# Reading a nanobody interface on a TNase-like domain, one mutation at a time

A single glutamine, sitting in a loop beside a row of greasy helices, is the most distinctive feature of this site. It offers hydrogen bonds where most of its neighbours offer only small hydrophobic surfaces. The target is a TNase-like domain-containing protein from an unclassified Microbacterium, and the binder is a nanobody. All the structures and binding effects below came out of a computer, not an experiment.

Target sequence: MAAAEAAEVVAVVDGDTIDVKTSAGESRVRIIGIDTPEIGRDGAAGDCYAIEARNFLDELLYGRKVELQSDSTQADVDAYGRLLRHVDVDGQSAAVLAIAAGTGYEYTYDKSYEGQSDHLAAEAAARDERVGLWGACPSVDR

Starting binder: QVQLVESGGGLVQPGRSLRLSCAASGYTISKSIMAWYRQAPGKQRELVASILPNGYALYADSVKGRFTISRDNGKNTVYLQMNSLKPEDTAVYYCNVLFSDYWGQGTQVTVSS

Computed backbone of the complex, before any changes:
Amino acid sequence: MAAAEAAEVVAVVDGDTIDVKTSAGESRVRIIGIDTPEIGRDGAAGDCYAIEARNFLDELLYGRKVELQSDSTQADVDAYGRLLRHVDVDGQSAAVLAIAAGTGYEYTYDKSYEGQSDHLAAEAAARDERVGLWGACPSVDR
Amino acid sequence: QVQLVESGGGLVQPGRSLRLSCAASGYTISKSIMAWYRQAPGKQRELVASILPNGYALYADSVKGRFTISRDNGKNTVYLQMNSLKPEDTAVYYCNVLFSDYWGQGTQVTVSS
């Protein structure tokens, strides 16, 4: 079991990225195994459902205590300096909840990660029932 | 004055079934993720099952295949069907509305021969 660390969510950046406060200070976390529609930047329009994905994660996590869990199959920090973590709130995977709600996709960069099968199942269910982005966004036909 | 009231707990022999109910008042559950947690003496509260508004259910590994969460929005109630009960399932079971501090008072389930 990889180490788990308690944290408080102090900001939700977008549907798969949060800022947290731990005993060691503030850090940015990229949630493992999920990719959400991109928030628009520098005047560019964002992807369909990007705001909804951020709002979902904000409702789920903002101001709450969460558990961050590293995954030995993945790097600890990405090239942008973000911690790569699974995020649990009250024993529930934030990524699985978000994917099941249709606010994001399962994402595997190179290697499978702990819990990948649950992420894939959640995505299949959301897609099959046309939940969230799957029903609202015309360009996600995959 | 949101209330979640669990019922249906009791003492049963291993291998038997129980059905827990959580009736909500002062709050409409139809758009919420609902969850069941349990807490055994000396242990931390752990997730047992949750169900999204669209009916997607998640389960702890220890109960997969034995427990089924469901909802009846018309009765503003969520259920936990617990089959093939084991002594390890002995705990107080709590109903919860995710994204809130709304919790029920709990109902005791004891599985013993």
């Amino acid at each position: 079991m990889a180490a788990a660390e308690a944290a408080e969510v102090v900001a939700v950046v977008d549907g798969d990225t949060i800022d947290v406060k731990t005993s060691a200070g503030e850090s940015r976390v990229r949630i493992i195994g999920i990719d959400t529609p991109e928030i628009g930047r520098d005047g560019a329009a964002g992807d369909c459902y990007a705001i909804e994905a951020r709002n979902f994660l904000d409702e789920l996590l903002y101001g709450r205590k969460v558990e961050l869990q590293s995954d030995s199959t993945q790097a600890d920090v990405d090239a942008y300096g973000r911690l790569l973590r699974h995020v649990d709130v009250d024993g529930q995977s934030a990524a699985v909840l978000a994917i099941a709600a249709g606010t994001g996709y399962e994402y595997t960069y190179d290697k499978s990660y702990e819990g990948q099968s649950d992420h894939l199942a959640a995505e299949a269910a959301a897609r099959d029932e046309r939940v969230g982005l799957w029903g609202a966004c015309p360009s996600v036909d995959r | 004055q949101v209330q979640l009231v669990e019922s249906g707990g009791g003492l049963v022999q291993p291998g038997r079934s129980l059905r827990l109910s959580c009736a909500a008042s002062g709050y409409t559950i139809s758009k919420s993720i609902m969850a069941w947690y349990r807490q055994a003496p000396g242990k931390q509260r752990e997730l047992v099952a949750s169900i999204l508004p669209n009916g997607y259910a998640l389960y702890a590994d220890s109960v997969k295949g034995r427990f089924t969460i469901s909802r009846d929005n018309g009765k503003n109630t969520v259920y936990l069907q617990m089959n093939s009960l084991k002594p390890e399932d002995t705990a107080v079971y709590y109903c919860n509305v995710l994204f809130s501090d709304y919790w029920g008072q709990g109902t005791q389930v004891t599985v013993s021969s």

Numbering simply runs along each chain as shown, so it won't match the usual antibody schemes.

That glutamine is the target's Gln92. In the starting design, the binder's Ser50 hydrogen-bonded to it and the binder's Leu47 packed against it. The binder's CDR2 ran on across target helices rich in alanine, while Phe99 in CDR3 covered the target's Glu59 and Leu60. Each candidate below is compared with the running best, which at first was this starting design.

## 1. Isoleucine in place of Leu52

Leu52 sits in CDR2, where it packed against the target's Ala100 and Ala101. Against the target, isoleucine in place of Leu52 made for a worse binder, by prediction, and the running best stayed put. The model gave no dependable position for the new side chain. Isoleucine matches leucine in size and polarity, so the likeliest culprit is its different branching against two small alanines.

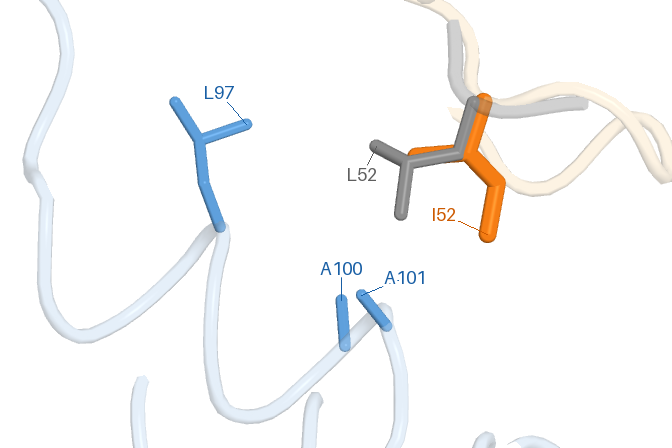
Isoleucine in place of Leu52, laid onto the earlier pose, with the old side chain in gray, the new one in orange and the target's Leu97, Ala100 and Ala101 in blue. In every panel, a dashed line is a polar contact in that particular model; the text counts only contacts that most of the models share.

## 2. Arginine in place of Tyr56, isoleucine in place of Leu58

Both positions are in CDR2. Tyr56 lay against the target's Ala100, Ala121, Ala122 and Ala125, and its side chain hydrogen-bonded to the backbone of Ala122. Leu58 packed on the target's Val96 and Leu97. If the binder underwent this pair of mutations, its complex with the target was predicted to form far less readily, so the pair was dropped. Neither new side chain could be placed with confidence. Arginine probably put a charge among alanines that cannot pair with it, but the two mutations were not separated.

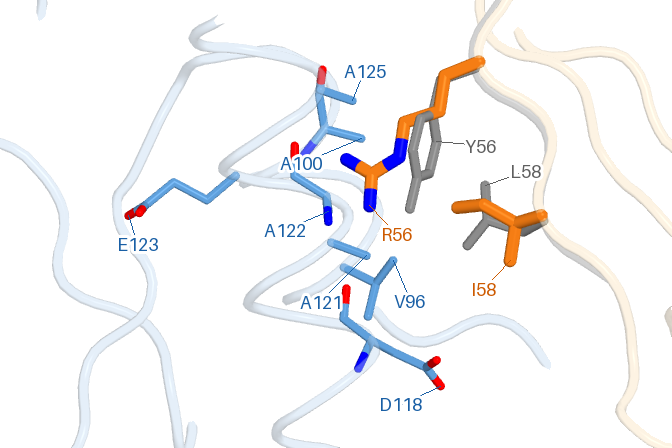
Arginine in place of Tyr56 and isoleucine in place of Leu58, laid onto the earlier pose, with the target's Val96, Ala100, Asp118, Ala121, Ala122, Glu123 and Ala125.

## 3. Leucine in place of Tyr56, aspartate in place of Leu98

Tyr56 was again the residue on the alanine patch, with its hydrogen bond to the backbone of the target's Ala122. Leu98, in CDR3, had no steady contact with the target. Grafting both mutations onto the running best was predicted to loosen its grip on the target, and they were not kept. No reliable contacts emerged for either. Leucine is greasy but lacks tyrosine's ring and hydroxyl, which may have cost something; the aspartate's share is unknown.

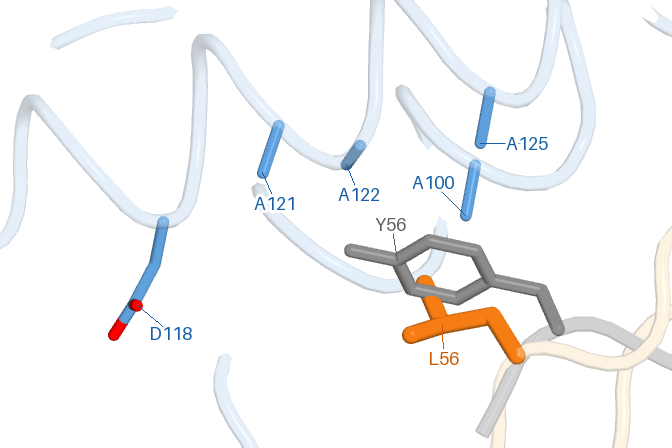
Leucine in place of Tyr56, with the target's Ala100, Asp118, Ala121, Ala122 and Ala125.

## 4. Tryptophan in place of Leu58, tyrosine in place of Phe99

Leu58 packed on the target's Val96 and Leu97, and Phe99 on its Glu59 and Leu60. Against the target, this double mutation made for a far worse binder, according to the prediction, and the running best was unchanged. The new side chains had no trustworthy placement. Tryptophan may simply be too large for leucine's spot, though the added hydroxyl at position 99 could also have contributed.

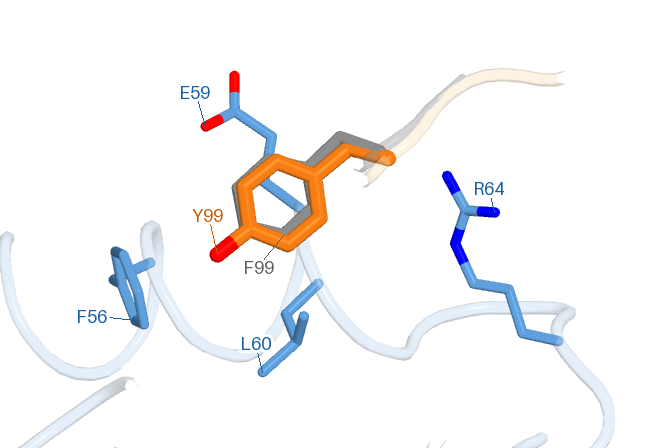
Tyrosine in place of Phe99, laid onto the earlier pose, with the target's Phe56, Glu59, Leu60 and Arg64.

## 5. Aspartate in place of Tyr56

This one tested Tyr56 alone, with its alanine packing and its hydrogen bond to the target's Ala122 backbone. If the binder underwent this mutation, its complex with the target was expected to form far less readily, and the tyrosine stayed. The model could not settle the aspartate. A short, negatively charged side chain can't replace an aromatic ring over alanines, which probably explains the loss.

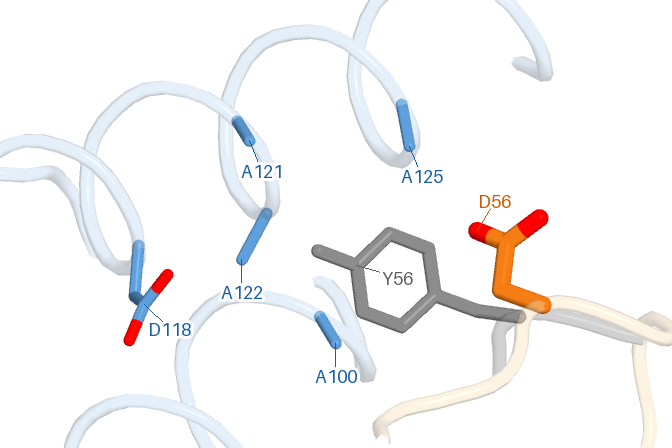
Aspartate in place of Tyr56, laid onto the earlier pose, with the target's Ala100, Asp118, Ala121, Ala122 and Ala125.

## 6. Valine in place of Ile33, tyrosine in place of Phe99

Ile33, in CDR1, made only slight contact with the target's Phe56, while Phe99 packed on the target's Glu59 and Leu60. Grafting the two mutations onto the running best was predicted to loosen its grip on the target severely, so neither went forward. No firm new contacts were found. Valine is a little smaller than isoleucine and tyrosine a little more polar than phenylalanine; such modest changes don't obviously account for so large a drop.

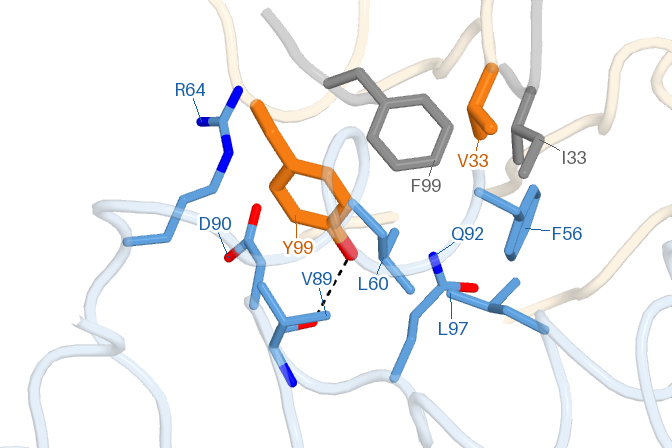
Valine in place of Ile33 and tyrosine in place of Phe99, with the target's Phe56, Leu60, Arg64, Val89, Asp90, Gln92 and Leu97.

## 7. Glutamate in place of Leu58, glycine in place of Phe99

The old Leu58 covered the target's Val96 and Leu97, and the old Phe99 its Glu59 and Leu60. Against the target, glutamate and glycine at these positions made for a far worse binder in the prediction, and the running best stood. Neither replacement had a clear pose. The pair likely cost hydrophobic contact twice over, by placing a charge near Val96 and Leu97 and by removing a whole ring from CDR3.

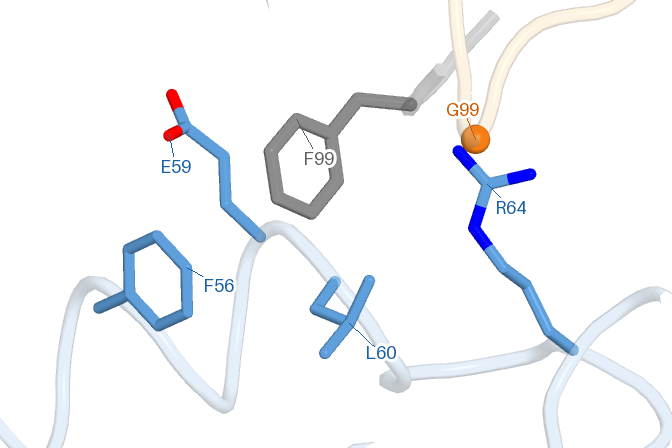
Glycine in place of Phe99, laid onto the earlier pose, with the target's Phe56, Glu59, Leu60 and Arg64.

## 8. Glycine in place of Tyr56

Tyr56 came up alone again, with the same packing on target alanines and the same hydrogen bond to Ala122's backbone. If the binder underwent this mutation, its complex with the target was predicted to form less readily, so tyrosine was retained. No dependable local contacts were modelled. Glycine has no side chain with which to fill the space or make that hydrogen bond, which fits the result.

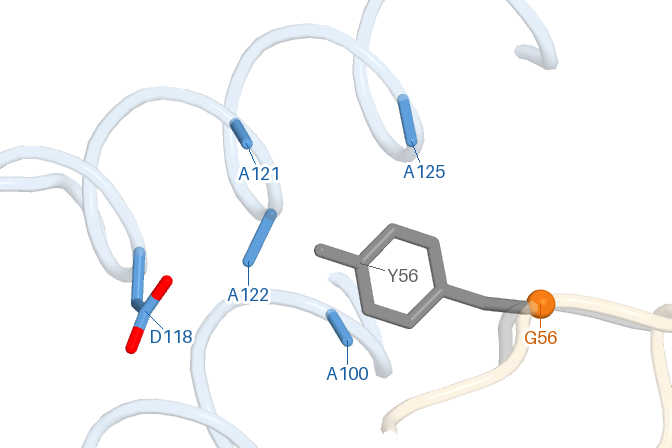
Glycine in place of Tyr56, laid onto the earlier pose, with the target's Ala100, Asp118, Ala121, Ala122 and Ala125.

## 9. Arginine in place of Leu52, asparagine in place of Leu58

These two CDR2 leucines covered neighbouring stretches of the target: Leu52 on Ala100 and Ala101, Leu58 on Val96 and Leu97. Grafting both mutations onto the running best was predicted to loosen its grip on the target drastically, and the leucines remained. The new side chains were left without a confident position. Swapping two greasy residues for polar ones on a hydrophobic surface is a plausible cause, with the blame undivided.

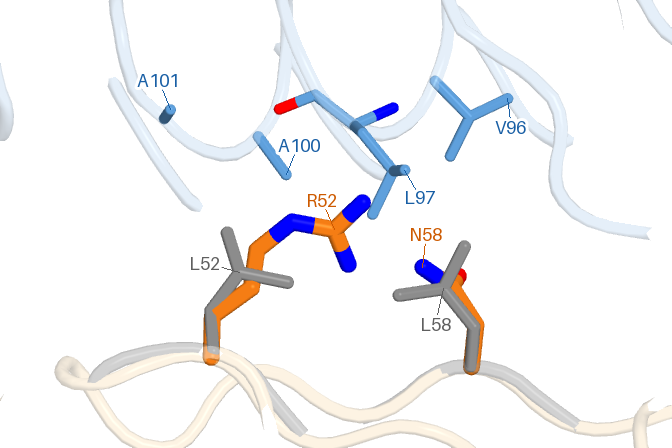
Arginine in place of Leu52 and asparagine in place of Leu58, laid onto the earlier pose, with the target's Val96, Leu97, Ala100 and Ala101.

## 10. Serine in place of Tyr56, arginine in place of Ser100

Tyr56 held its usual place on the target's alanines; Ser100, in CDR3, had no steady target contact. Against the target, this combination made for a far worse binder, as predicted, and was not carried forward. Neither new residue could be positioned reliably. Serine keeps a hydroxyl but loses the ring, which probably hurt, though the extra positive charge at position 100 may have mattered too.

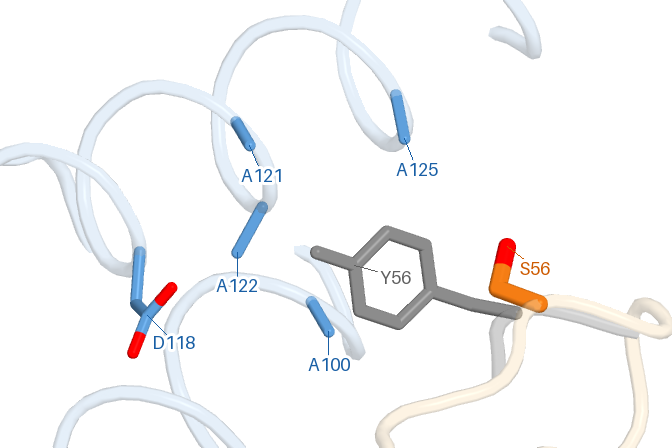
Serine in place of Tyr56, laid onto the earlier pose, with the target's Ala100, Asp118, Ala121, Ala122 and Ala125.

## 11. Alanine in place of Leu52

Here Leu52, packed on the target's Ala100 and Ala101, was changed by itself. If the binder underwent this mutation, its complex with the target was predicted to form far less readily, leaving the running best in place. The alanine had no certain pose. It is hydrophobic but small, so it probably left space unfilled against the target's own small alanines.

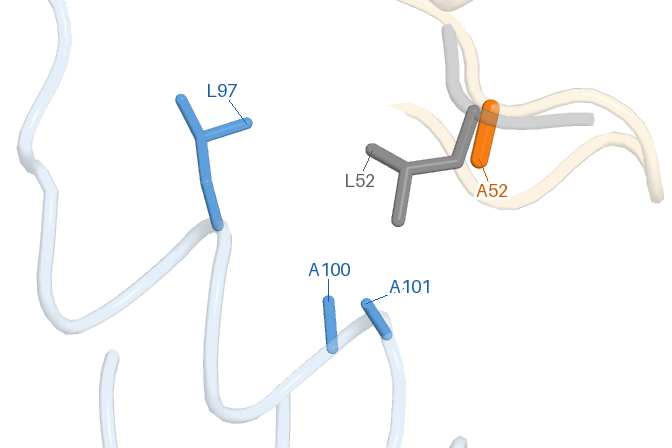
Alanine in place of Leu52, laid onto the earlier pose, with the target's Leu97, Ala100 and Ala101.

## 12. Tyrosine in place of Ser50, methionine in place of Leu98

Ser50, in CDR2, hydrogen-bonded to the target's Gln92, while Leu98 had no steady contact. Grafting these mutations onto the running best was predicted to loosen its grip on the target, so both were set aside. The model offered no secure contacts for them. Tyrosine can still hydrogen-bond, but it is much bulkier than serine and may not have fitted beside Gln92.

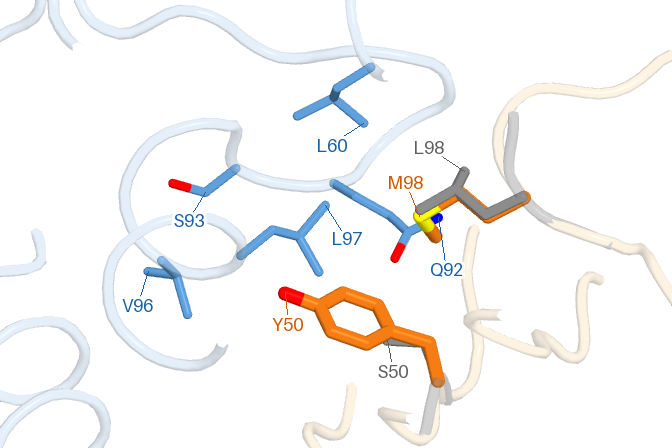
Tyrosine in place of Ser50 and methionine in place of Leu98, laid onto the earlier pose, with the target's Leu60, Gln92, Ser93, Val96 and Leu97.

## 13. Phenylalanine in place of Asn54

Asn54, in CDR2, packed on the target's Val131, and its side chain hydrogen-bonded to the backbone of Ala100. Against the target, phenylalanine in place of Asn54 made for a far better binder, by prediction, and this candidate became the running best. The new ring packed on the target's Ala125, Glu129 and Val131. The wider hydrophobic contact probably outweighed the lost hydrogen bond.

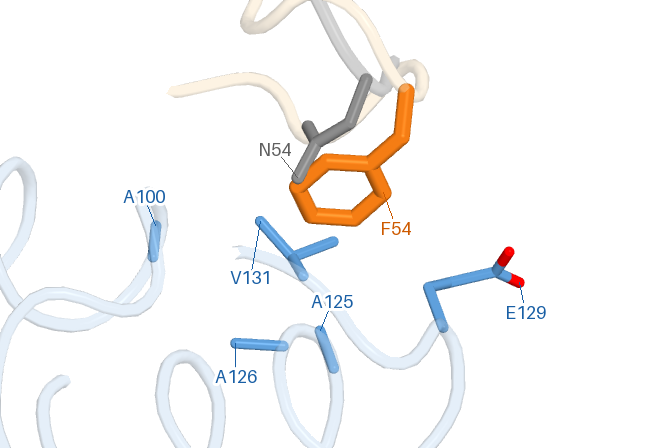
Phenylalanine in place of Asn54, with the target's Ala100, Ala125, Ala126, Glu129 and Val131.

## 14. Phenylalanine in place of Leu58, lysine in place of Phe99

With Phe54 now in place, Leu58 still packed on the target's Val96 and Leu97, and Phe99 touched its Phe56, Glu59 and Leu60. If the binder underwent this pair of mutations, its complex with the target was predicted to form far less readily, and the running best held. Phe58 packed on the target's Gln92 and Val96, while Lys99 packed on Phe56 and Glu59 and formed a salt bridge with Glu59. Those contacts look respectable and don't explain the result.

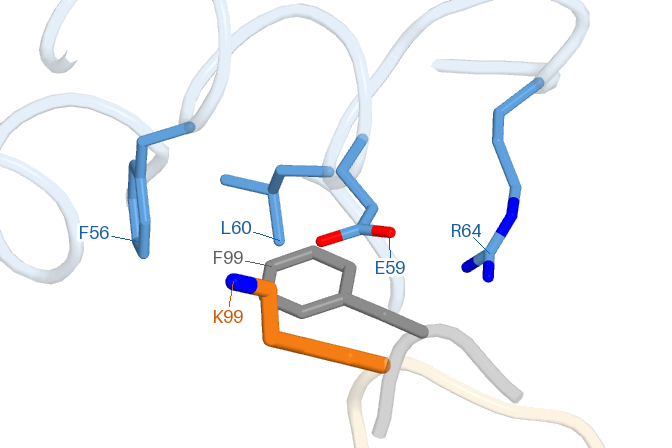
Lysine in place of Phe99, with the target's Phe56, Glu59, Leu60 and Arg64.

## 15. Arginine in place of Ser50, tryptophan in place of Tyr56

Ser50 hydrogen-bonded to the target's Gln92, and Tyr56 packed on its Ala100, Ala122 and Ala125. Grafting both mutations onto the running best was predicted to loosen its grip on the target greatly, so they were discarded. Neither side chain settled into a credible pose. Both replacements are larger than what they replaced, and crowding is a reasonable guess, but nothing separates their effects.

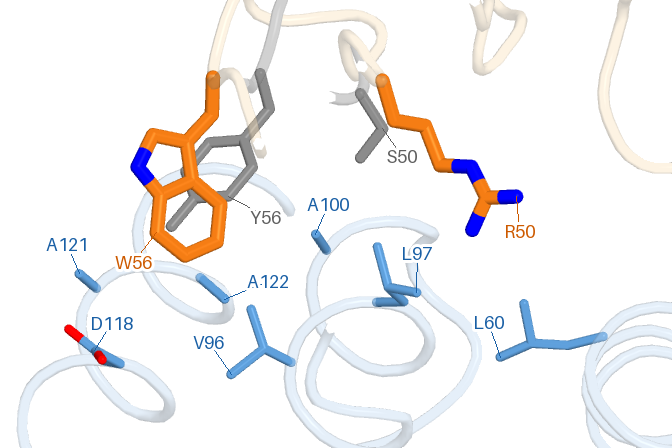
Arginine in place of Ser50 and tryptophan in place of Tyr56, with the target's Leu60, Val96, Leu97, Ala100, Asp118, Ala121 and Ala122.

## 16. Proline in place of Leu52, leucine in place of Phe99

Leu52 packed on the target's Ala100 and Ala101, and Phe99 on its Phe56, Glu59 and Leu60. Against the target, this double mutation made for a far worse binder, the model predicted, and the running best was kept. No convincing contacts appeared for either residue. Proline is smaller and more rigid than leucine, which may have disturbed CDR2; losing the ring at position 99 is another possible factor.

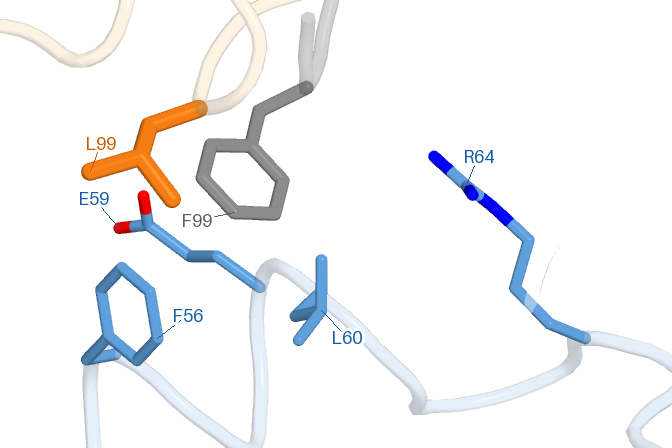
Leucine in place of Phe99, with the target's Phe56, Glu59, Leu60 and Arg64.

## 17. Glutamine in place of Leu52 and of Phe99

The same two residues, with the same target contacts, were now both changed to glutamine. If the binder underwent this pair of mutations, its complex with the target was predicted to form more readily, and the candidate became the running best. Gln52 packed on the target's Ala100 and hydrogen-bonded to the backbone of Leu97; Gln99 packed on Glu59 alone. Elsewhere, the binder's Tyr37 gained hydrogen bonds to Gln92 and to the backbone of Asp90, while some packing on Asp90 and Leu97 was lost. The new polar contacts may have paid for the lost hydrophobic ones, but the two glutamines can't be credited separately.

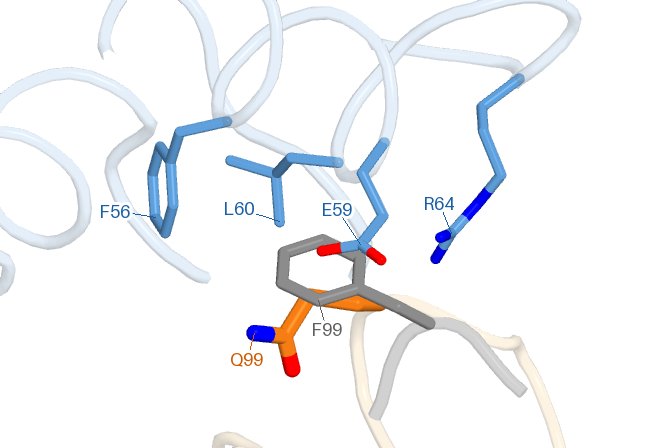
Glutamine in place of Phe99, with the target's Phe56, Glu59, Leu60 and Arg64.

## 18. Leucine in place of Gln52, isoleucine in place of Leu58

This candidate returned position 52 to its original leucine. Gln52 had packed on the target's Ala100 and hydrogen-bonded to Leu97's backbone; Leu58 packed on Val96. Grafting the two mutations onto the running best was predicted to improve its grip on the target, and both were carried forward. Leu52 again packed on Ala100 and Ala101, and Ile58 kept the contact with Val96, while the binder's Leu98 lost its packing on Leu97. Recovered hydrophobic contact at position 52 may have helped, but the isoleucine's part is not isolated.

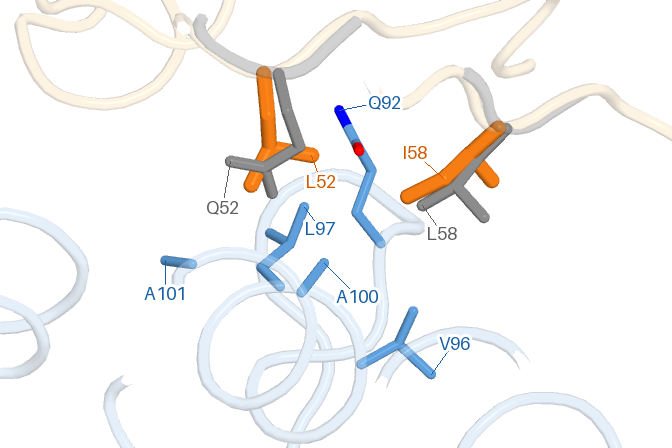
Leucine in place of Gln52 and isoleucine in place of Leu58, with the target's Gln92, Val96, Leu97, Ala100 and Ala101.

## The overall best

The last candidate was the overall best, predicted to bind far better than the starting design. It differs from the start by Phe54, Ile58 and Gln99.

Final binder: QVQLVESGGGLVQPGRSLRLSCAASGYTISKSIMAWYRQAPGKQRELVASILPFGYAIYADSVKGRFTISRDNGKNTVYLQMNSLKPEDTAVYYCNVLQSDYWGQGTQVTVSS

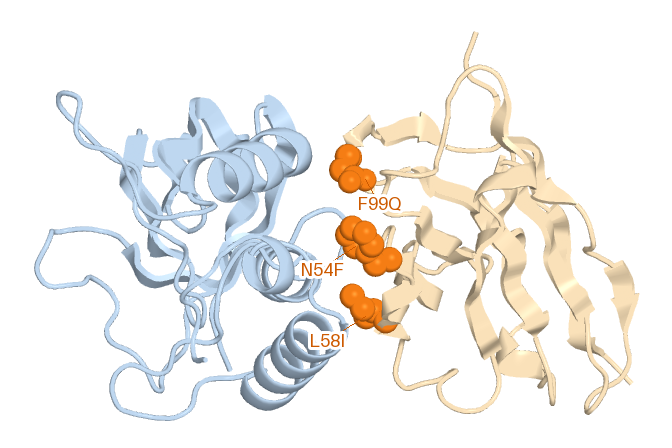
The whole final complex, with the target in pale blue, the binder in pale orange and the side chains that differ from the start as orange spheres.

## What this target wants from a binder

The predictions favor a mostly hydrophobic CDR2 with a few well-placed polar contacts around it. Position 54 gave the clearest gain: a large aromatic ring there, reaching the target's Val131, was favored over asparagine. Position 56 favors tyrosine over the target's alanines. Aspartate and glycine each failed there alone, and arginine, leucine, serine and tryptophan failed in company.

Position 52 favors leucine against Ala100 and Ala101, since isoleucine and alanine each did worse alone. Glutamine was tolerated in one improved pair, so a polar residue isn't ruled out. At position 58, a mid-sized aliphatic residue facing Val96 looks safest. Isoleucine appeared in both a poor pair and a good one, while tryptophan, phenylalanine, glutamate and asparagine appeared only in poor ones.

Near Gln92, the predictions favor small, hydrogen-bonding Ser50, with Tyr37 adding hydrogen bonds of its own; tyrosine and arginine at position 50 fared poorly, though never alone. Position 99 is the least settled. Glutamine beside Glu59 belongs to the best design, yet tyrosine, glycine, lysine and leucine all came in losing pairs. In the final model, the binder's Asp101 also forms a salt bridge with the target's Arg64, although it sits near the like-charged Asp90.

What to avoid, then, is charge or lost bulk on the alanine patch, and oversized side chains at positions 50 and 58. A good-looking contact isn't enough either: the salt bridge from Lys99 to Glu59 came with a much weaker predicted binder.